The target was a YcfA-like protein: MLGLGNGLCSVRRHVGRIRRTWERVINGEADANLDFDDVITLLMALGFRQRVRGSHHALMRPKLDRPLTLQRAGNKAKPYQVRQVRAVILAYNLDLEV

The starting antibody Fv, with each chain numbered sequentially, was: VH: QVQLQESGPGLVAPSQSLSITCTVSGFSLANRYVNWVRQPPGKGLEWLGMILSDGSTNYNSALKSRLSISKDNSKSQVFLKMNSLHTDDTARYYCARKNHISLDYWGQGTTLTVSS VL: DIVLTQSPASLSASVGETVTITCRASGNINDRLAWYQQKQGKSPQLLVYYTSYLQDGVPSRFSGSGSGTQYSLKINSLQPDDFGSYYCQHGDNSTATFGGGTKLEIK

All structures and effects on binding described here were computed by a prediction model, and none was measured in a laboratory.

The first step made heavy R32K + heavy I101L + light N93Y, and predicted affinity rose. In CDR-L3, the asparagine had contacted only the target's E23. The larger tyrosine packed against both E23 and I26 and hydrogen-bonded to W22, all on one target helix. Heavy L101, in CDR-H3, settled against I26, which the isoleucine had only grazed. Heavy K32, in CDR-H1, kept the arginine's salt bridge to the target's D95 but gave up the one to E97. Better coverage of the helix plausibly outweighed this and other losses, although no substitution could be credited alone. All three entered the running best.

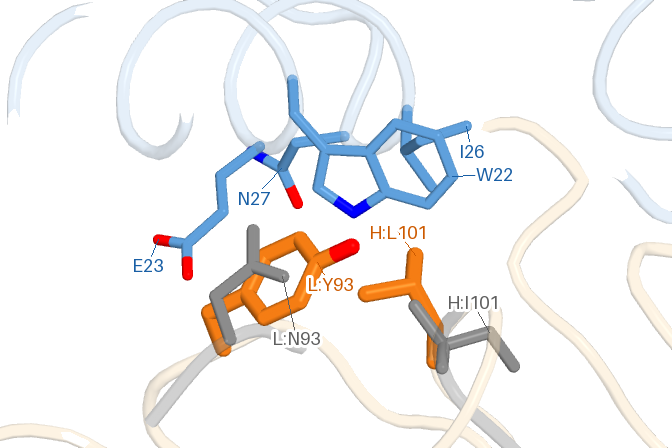
Light N93Y and heavy I101L are shown by target W22, E23, I26 and N27, with old side chains in gray, new ones in orange and target residues in blue. Throughout, dashed lines are the polar contacts of just the one model drawn; some don't hold up in repeat predictions, and the text doesn't count them.

With heavy N31E + heavy Y33K + light Y53L, predicted affinity fell sharply. Heavy N31 had hydrogen-bonded through its backbone to the target's R19, heavy Y33 had packed against and hydrogen-bonded to E23, and light Y53, in CDR-L2, had rested on L90 and A91 of a second target helix. The new charges might have seemed good partners for R19 and E23, but the model could not place this variant reliably, so the cause stayed unclear.

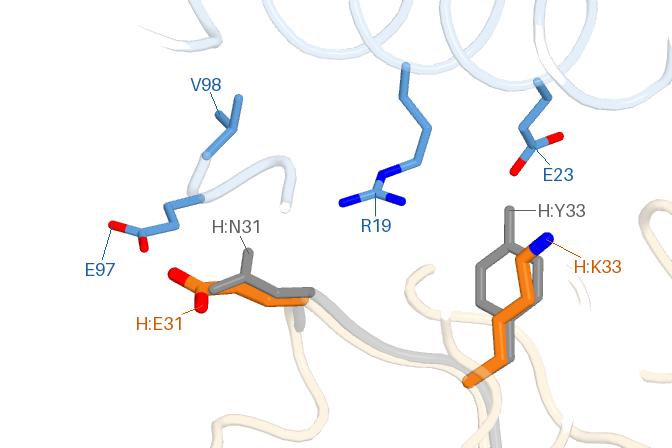
Heavy Y33K and heavy N31E are laid onto the earlier pose, near target R19, E23, E97 and V98.

Heavy N31F + light Y53I also brought a large fall in predicted affinity, with no trustworthy pose. Phenylalanine put a bulky, nonpolar ring near the target's charged R19 and E97, while isoleucine removed the flat face that had covered L90 and A91. This step and the previous one changed both positions, so either could have been the sensitive one.

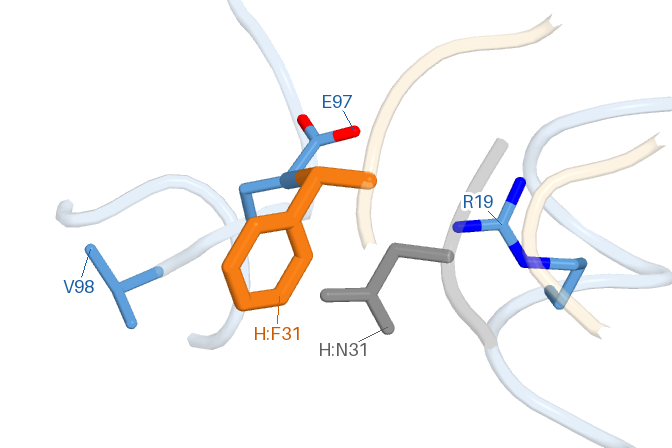
Heavy N31F is shown with target R19, E97 and V98.

Next came heavy H100R alone, and predicted affinity fell steeply. This CDR-H3 histidine had packed against the target's W22 and L90, bridging the helices, and had hydrogen-bonded to N93 and the backbone of L94. The arginine variant gave no dependable pose. A compact ring with polar nitrogens probably suited this partly hydrophobic site better than a long, charged chain.

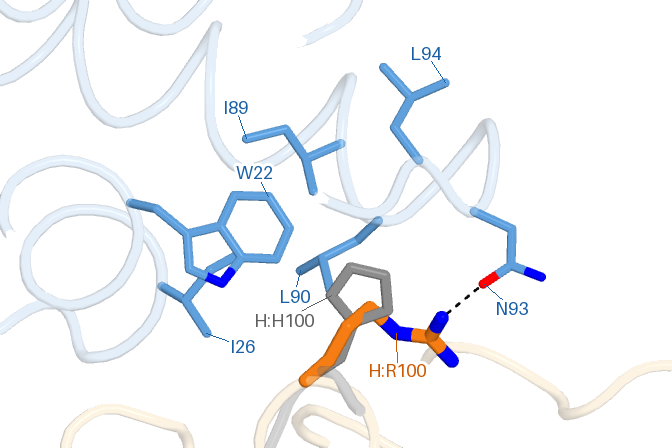
Heavy H100R is shown among target W22, I26, I89, L90, N93 and L94.

After light Y49F + light Y93R, predicted affinity fell a long way. At framework position 49, phenylalanine still packed on the target's L90 and also touched N93, but it lacked the hydroxyl that had hydrogen-bonded to the L90 backbone. Light R93 formed a salt bridge with the target's E23 while giving up the tyrosine's contacts with W22 and I26, and heavy Y33 stopped packing on E23. The new charge pair evidently did not repay the combined losses.

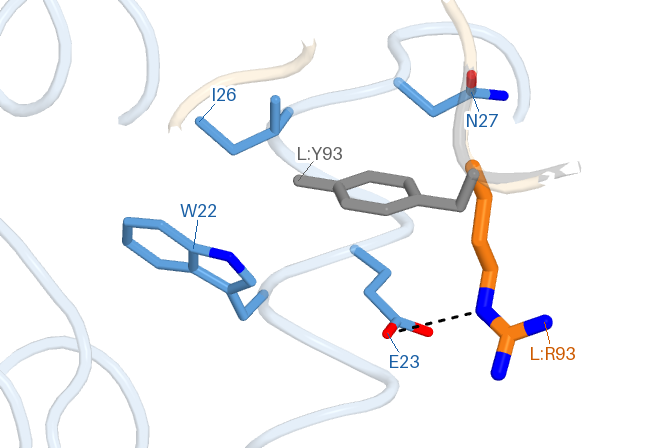
Light Y93R is shown beside target W22, E23, I26 and N27.

The following step was light D31E + light S52Q, for which predicted affinity rose. These positions, in CDR-L1 and CDR-L2 respectively, had no stable contact with the target before or after. Both side chains grew longer and stayed polar, but the contacts offered no explanation for the gain. The pair was carried into the running best.

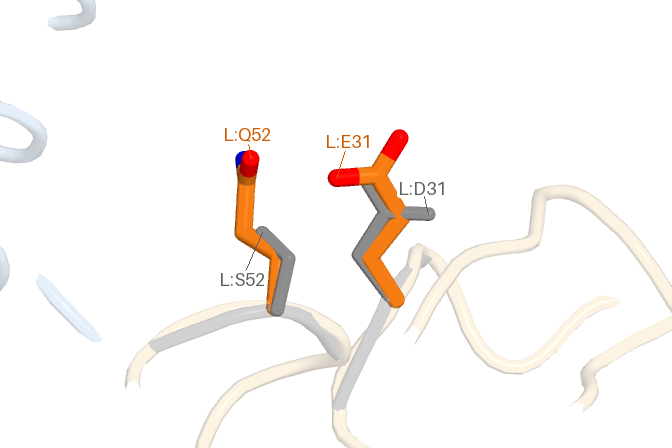
Light D31E and light S52Q are shown, with no target residue close enough to be drawn.

Heavy K98E reversed a charge in CDR-H3, and predicted affinity rose again. Neither lysine nor glutamate made lasting contact with the target. Elsewhere, however, heavy N31 came to pack against the target's E97, and the backbone of light D92 gained a hydrogen bond to N27. The effect was probably indirect, perhaps a small change in how the loops sat. Heavy E98 joined the running best.

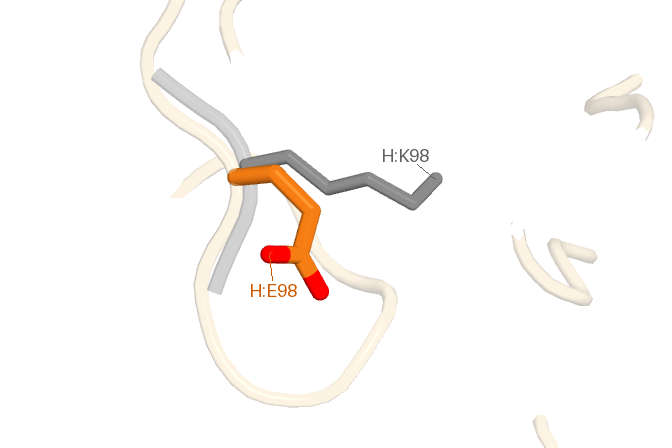
Heavy K98E is shown, with no target residue near enough to appear.

For heavy Y33F + heavy H100D + light R32K, predicted affinity fell heavily, and the binder could not be positioned with confidence. Phenylalanine lacked the hydroxyl that heavy Y33 had offered the target's E23. Aspartate put a negative charge where the histidine had lain against W22, I89 and L90. Light R32, in CDR-L1, had paired with the target's E29 and hydrogen-bonded to the N27 backbone, and lysine kept its charge without its broad hydrogen-bonding group. Any of these could have contributed.

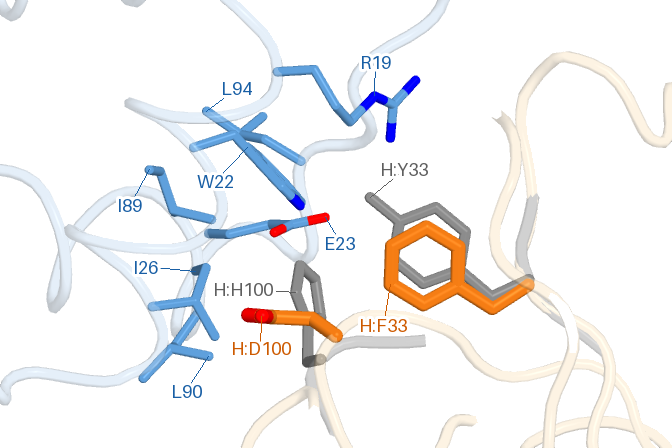
Heavy H100D and heavy Y33F are laid onto the earlier pose, among target R19, W22, E23, I89, L90 and L94.

Light Y50L was tried by itself, and the fall in predicted affinity was large. This CDR-L2 tyrosine had spanned both target helices, packing on I26, R86 and L90 and hydrogen-bonding to the I26 backbone. No reliable pose emerged with leucine, which is shorter and has no polar tip. Hydrophobicity alone was apparently not enough here.

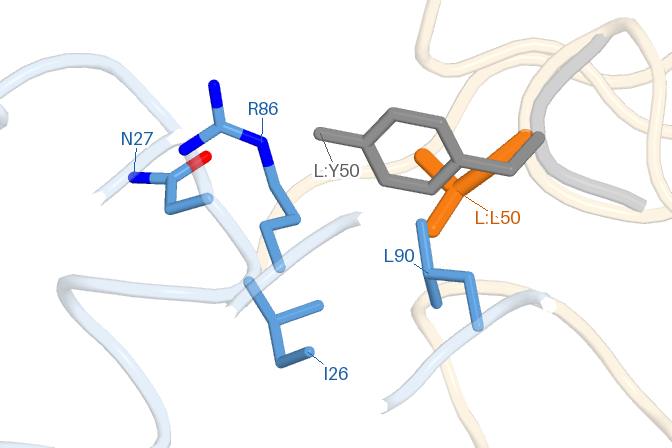
Light Y50L is shown with target I26, N27, R86 and L90.

When heavy K32T was made, predicted affinity fell. Lysine had formed a salt bridge with D95 in the loop after the second target helix, whereas the short, neutral threonine held no steady contact. Its neighbors gained hydrogen bonds, heavy N31 to the target's E97 backbone and heavy Y33 to R19, but these seemed not to replace the charge pair.

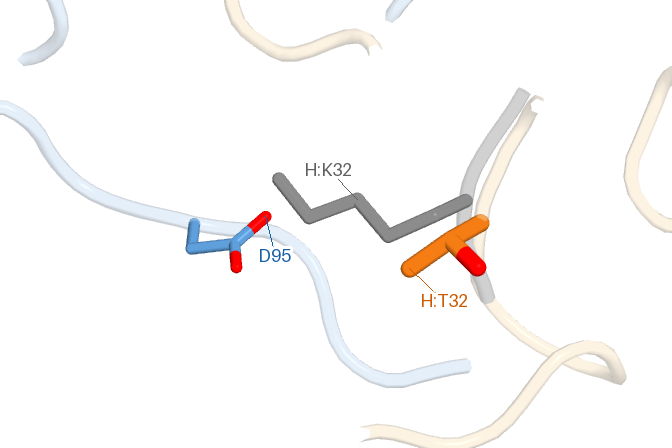
Heavy K32T is shown next to target D95.

Light R32P + light Y93N followed, and predicted affinity fell markedly. Proline could supply neither the arginine's salt bridge to the target's E29 nor its hydrogen bond to the N27 backbone, and it may have distorted CDR-L1. Returning light position 93 to asparagine removed the ring that had covered the target's E23, I26 and N27. The pose was too uncertain to read, but the starting design had bound in the model with that asparagine, which cast some suspicion on the proline.

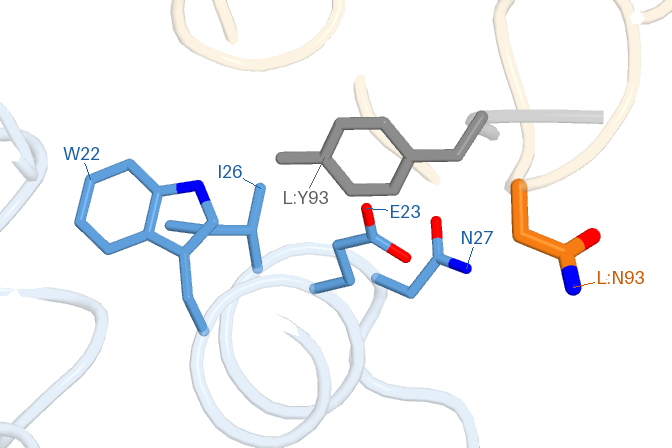
Light Y93N is laid onto the earlier pose, by target W22, E23, I26 and N27.

Light Y50Q led to a fall in predicted affinity, less severe than with leucine. Glutamine preserved the hydrogen bond to the target's I26 backbone and still packed on L90. It lost the packing on I26 and R86, and light Y93 no longer rested on N27. The hydrogen bond thus appeared to be only part of what tyrosine provided, with the broad ring supplying the rest.

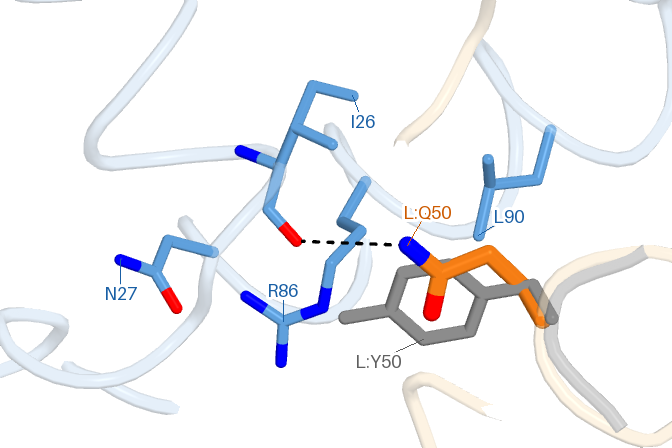
Light Y50Q is shown with target I26, N27, R86 and L90.

On making heavy H100Y + light N30K, predicted affinity fell greatly, and no credible pose remained. Tyrosine kept a ring at heavy position 100, but a larger one that may not have fitted among the target's W22, I89 and L90 or reproduced the histidine's hydrogen bonds. Light N30, in CDR-L1, had been hydrogen-bonding to the target's E29, so a lysine there looked chemically reasonable. Its own effect could not be separated from that of the tyrosine.

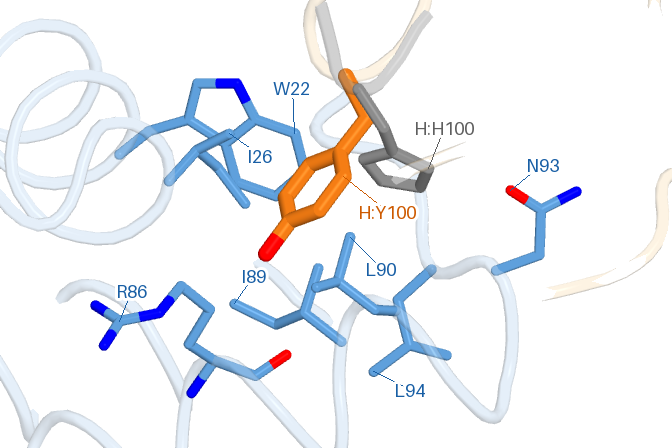
Heavy H100Y is laid onto the earlier pose, among target W22, I89, L90, N93 and L94.

The next step combined heavy N31S + heavy L52R + light Y50V, and predicted affinity fell. Heavy S31 kept the backbone hydrogen bond to the target's R19 and packed on E97 and V98. In CDR-H2, heavy L52 had just brushed E23, and arginine found no stable partner. Light V50 retained only the packing on L90, while light N30 and light Y49 gained hydrogen bonds to the target's N27 backbone and N93, respectively. The lost tyrosine was the likeliest cause, though the contacts did not explain why this variant fared better than light Y50L.

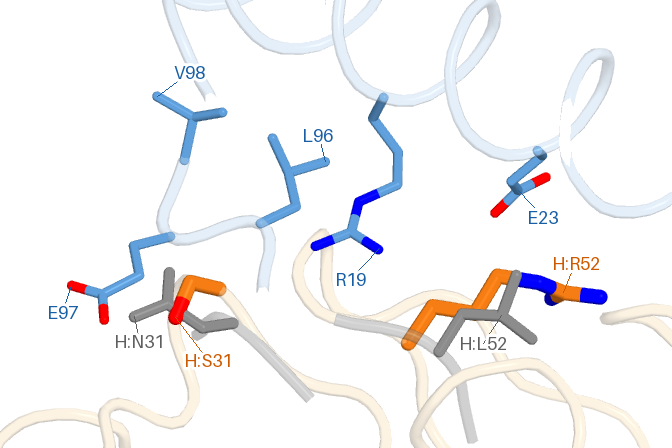
Heavy N31S and heavy L52R are shown near target R19, E23, L96, E97 and V98.

Under light Y93G, predicted affinity fell. Without a side chain, the position lost its hydrogen bond to the target's W22 and its packing on E23, I26 and N27. The effect reached the other chain, where heavy Y33 stopped packing on R19 and E23, and heavy N31 on E97. This suggested that the tyrosine also steadied the wider interface.

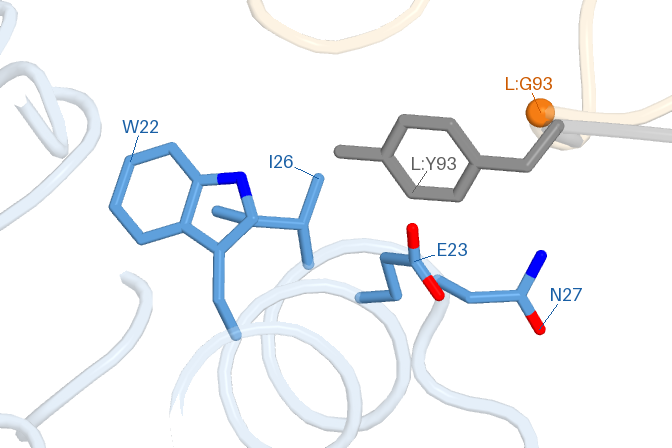
Light Y93G is shown beside target W22, E23, I26 and N27.

Heavy K32D + light Y49M + light Y50K produced a steep fall in predicted affinity and no convincing pose. Aspartate set a negative charge where lysine had paired with the target's acidic D95. The light-chain substitutions removed neighboring rings from L90, along with their hydrogen bonds to the L90 and I26 backbones. Each was a plausible liability.

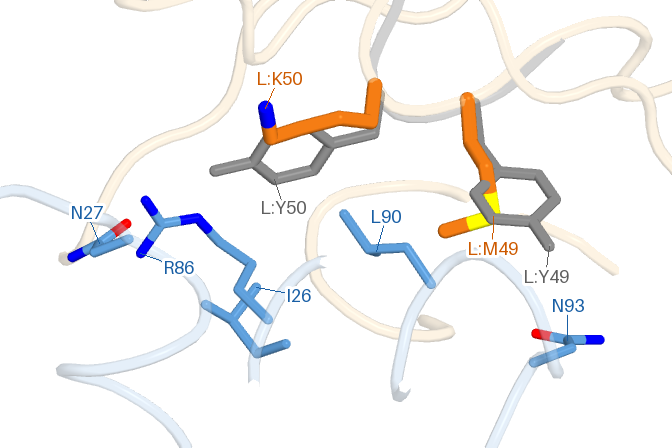
Light Y50K and light Y49M are laid onto the earlier pose, near target I26, R86, L90 and N93.

With light Y50K on its own, predicted affinity again fell sharply. The binder shifted, and the lysine made only glancing contact with the target's D95, in place of the tyrosine's hold on I26, R86 and L90. Heavy Y33 lost its packing on R19 and E23, and light D92 its hydrogen bond to N27. A flexible positive side chain probably fitted poorly between hydrophobic residues and the like-charged R86.

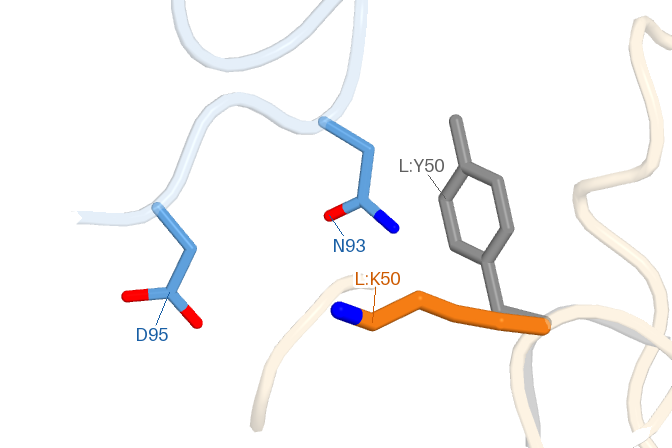
Light Y50K is shown with the old binder laid onto the new pose, near target N93 and D95.

The best design overall was the running best from step seven, carrying heavy R32K + K98E + I101L and light D31E + S52Q + N93Y. Its interface was modelled with confidence, and its predicted affinity was far above that of the start.

Its sequence was: VH: QVQLQESGPGLVAPSQSLSITCTVSGFSLANKYVNWVRQPPGKGLEWLGMILSDGSTNYNSALKSRLSISKDNSKSQVFLKMNSLHTDDTARYYCARENHLSLDYWGQGTTLTVSS VL: DIVLTQSPASLSASVGETVTITCRASGNINERLAWYQQKQGKSPQLLVYYTQYLQDGVPSRFSGSGSGTQYSLKINSLQPDDFGSYYCQHGDYSTATFGGGTKLEIK

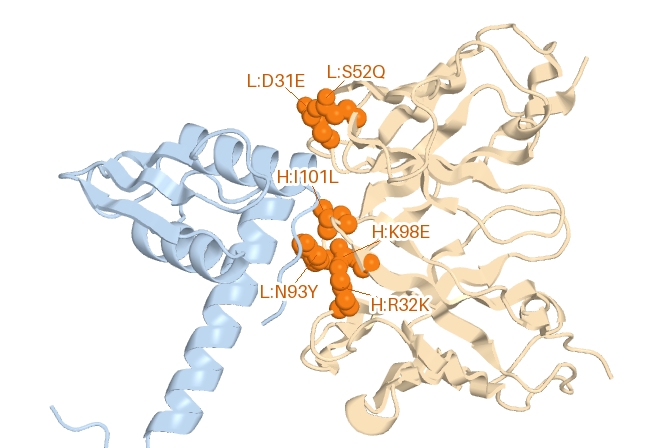
The whole final complex is shown with the target in pale blue, the binder in pale orange and side chains that differ from the start as orange spheres.

The predictions favored a binder that covered both target helices with rings able to pack and hydrogen-bond at once. Single substitutions gave the clearest support to tyrosine at light 50, across I26, R86 and L90, to histidine at heavy 100, against W22, I89 and L90 and bonded to N93 and L94, and to tyrosine at light 93, along W22 to N27. They also favored a long, positive side chain at heavy 32, facing the target's D95.

Other preferences rested on combined substitutions: arginine at light 32 for the target's N27 and E29, tyrosine at heavy 33 for R19 and E23, tyrosines at light 49 and 53 over L90, leucine at heavy 101 against I26, and a small polar residue at heavy 31. Away from direct contact, the predictions favored glutamate at heavy 98 and the pairing of light E31 with light Q52. They argued against trading the central rings for aliphatic or charged side chains, even where a new salt bridge was possible, and against giving up the charge pair with the target's D95.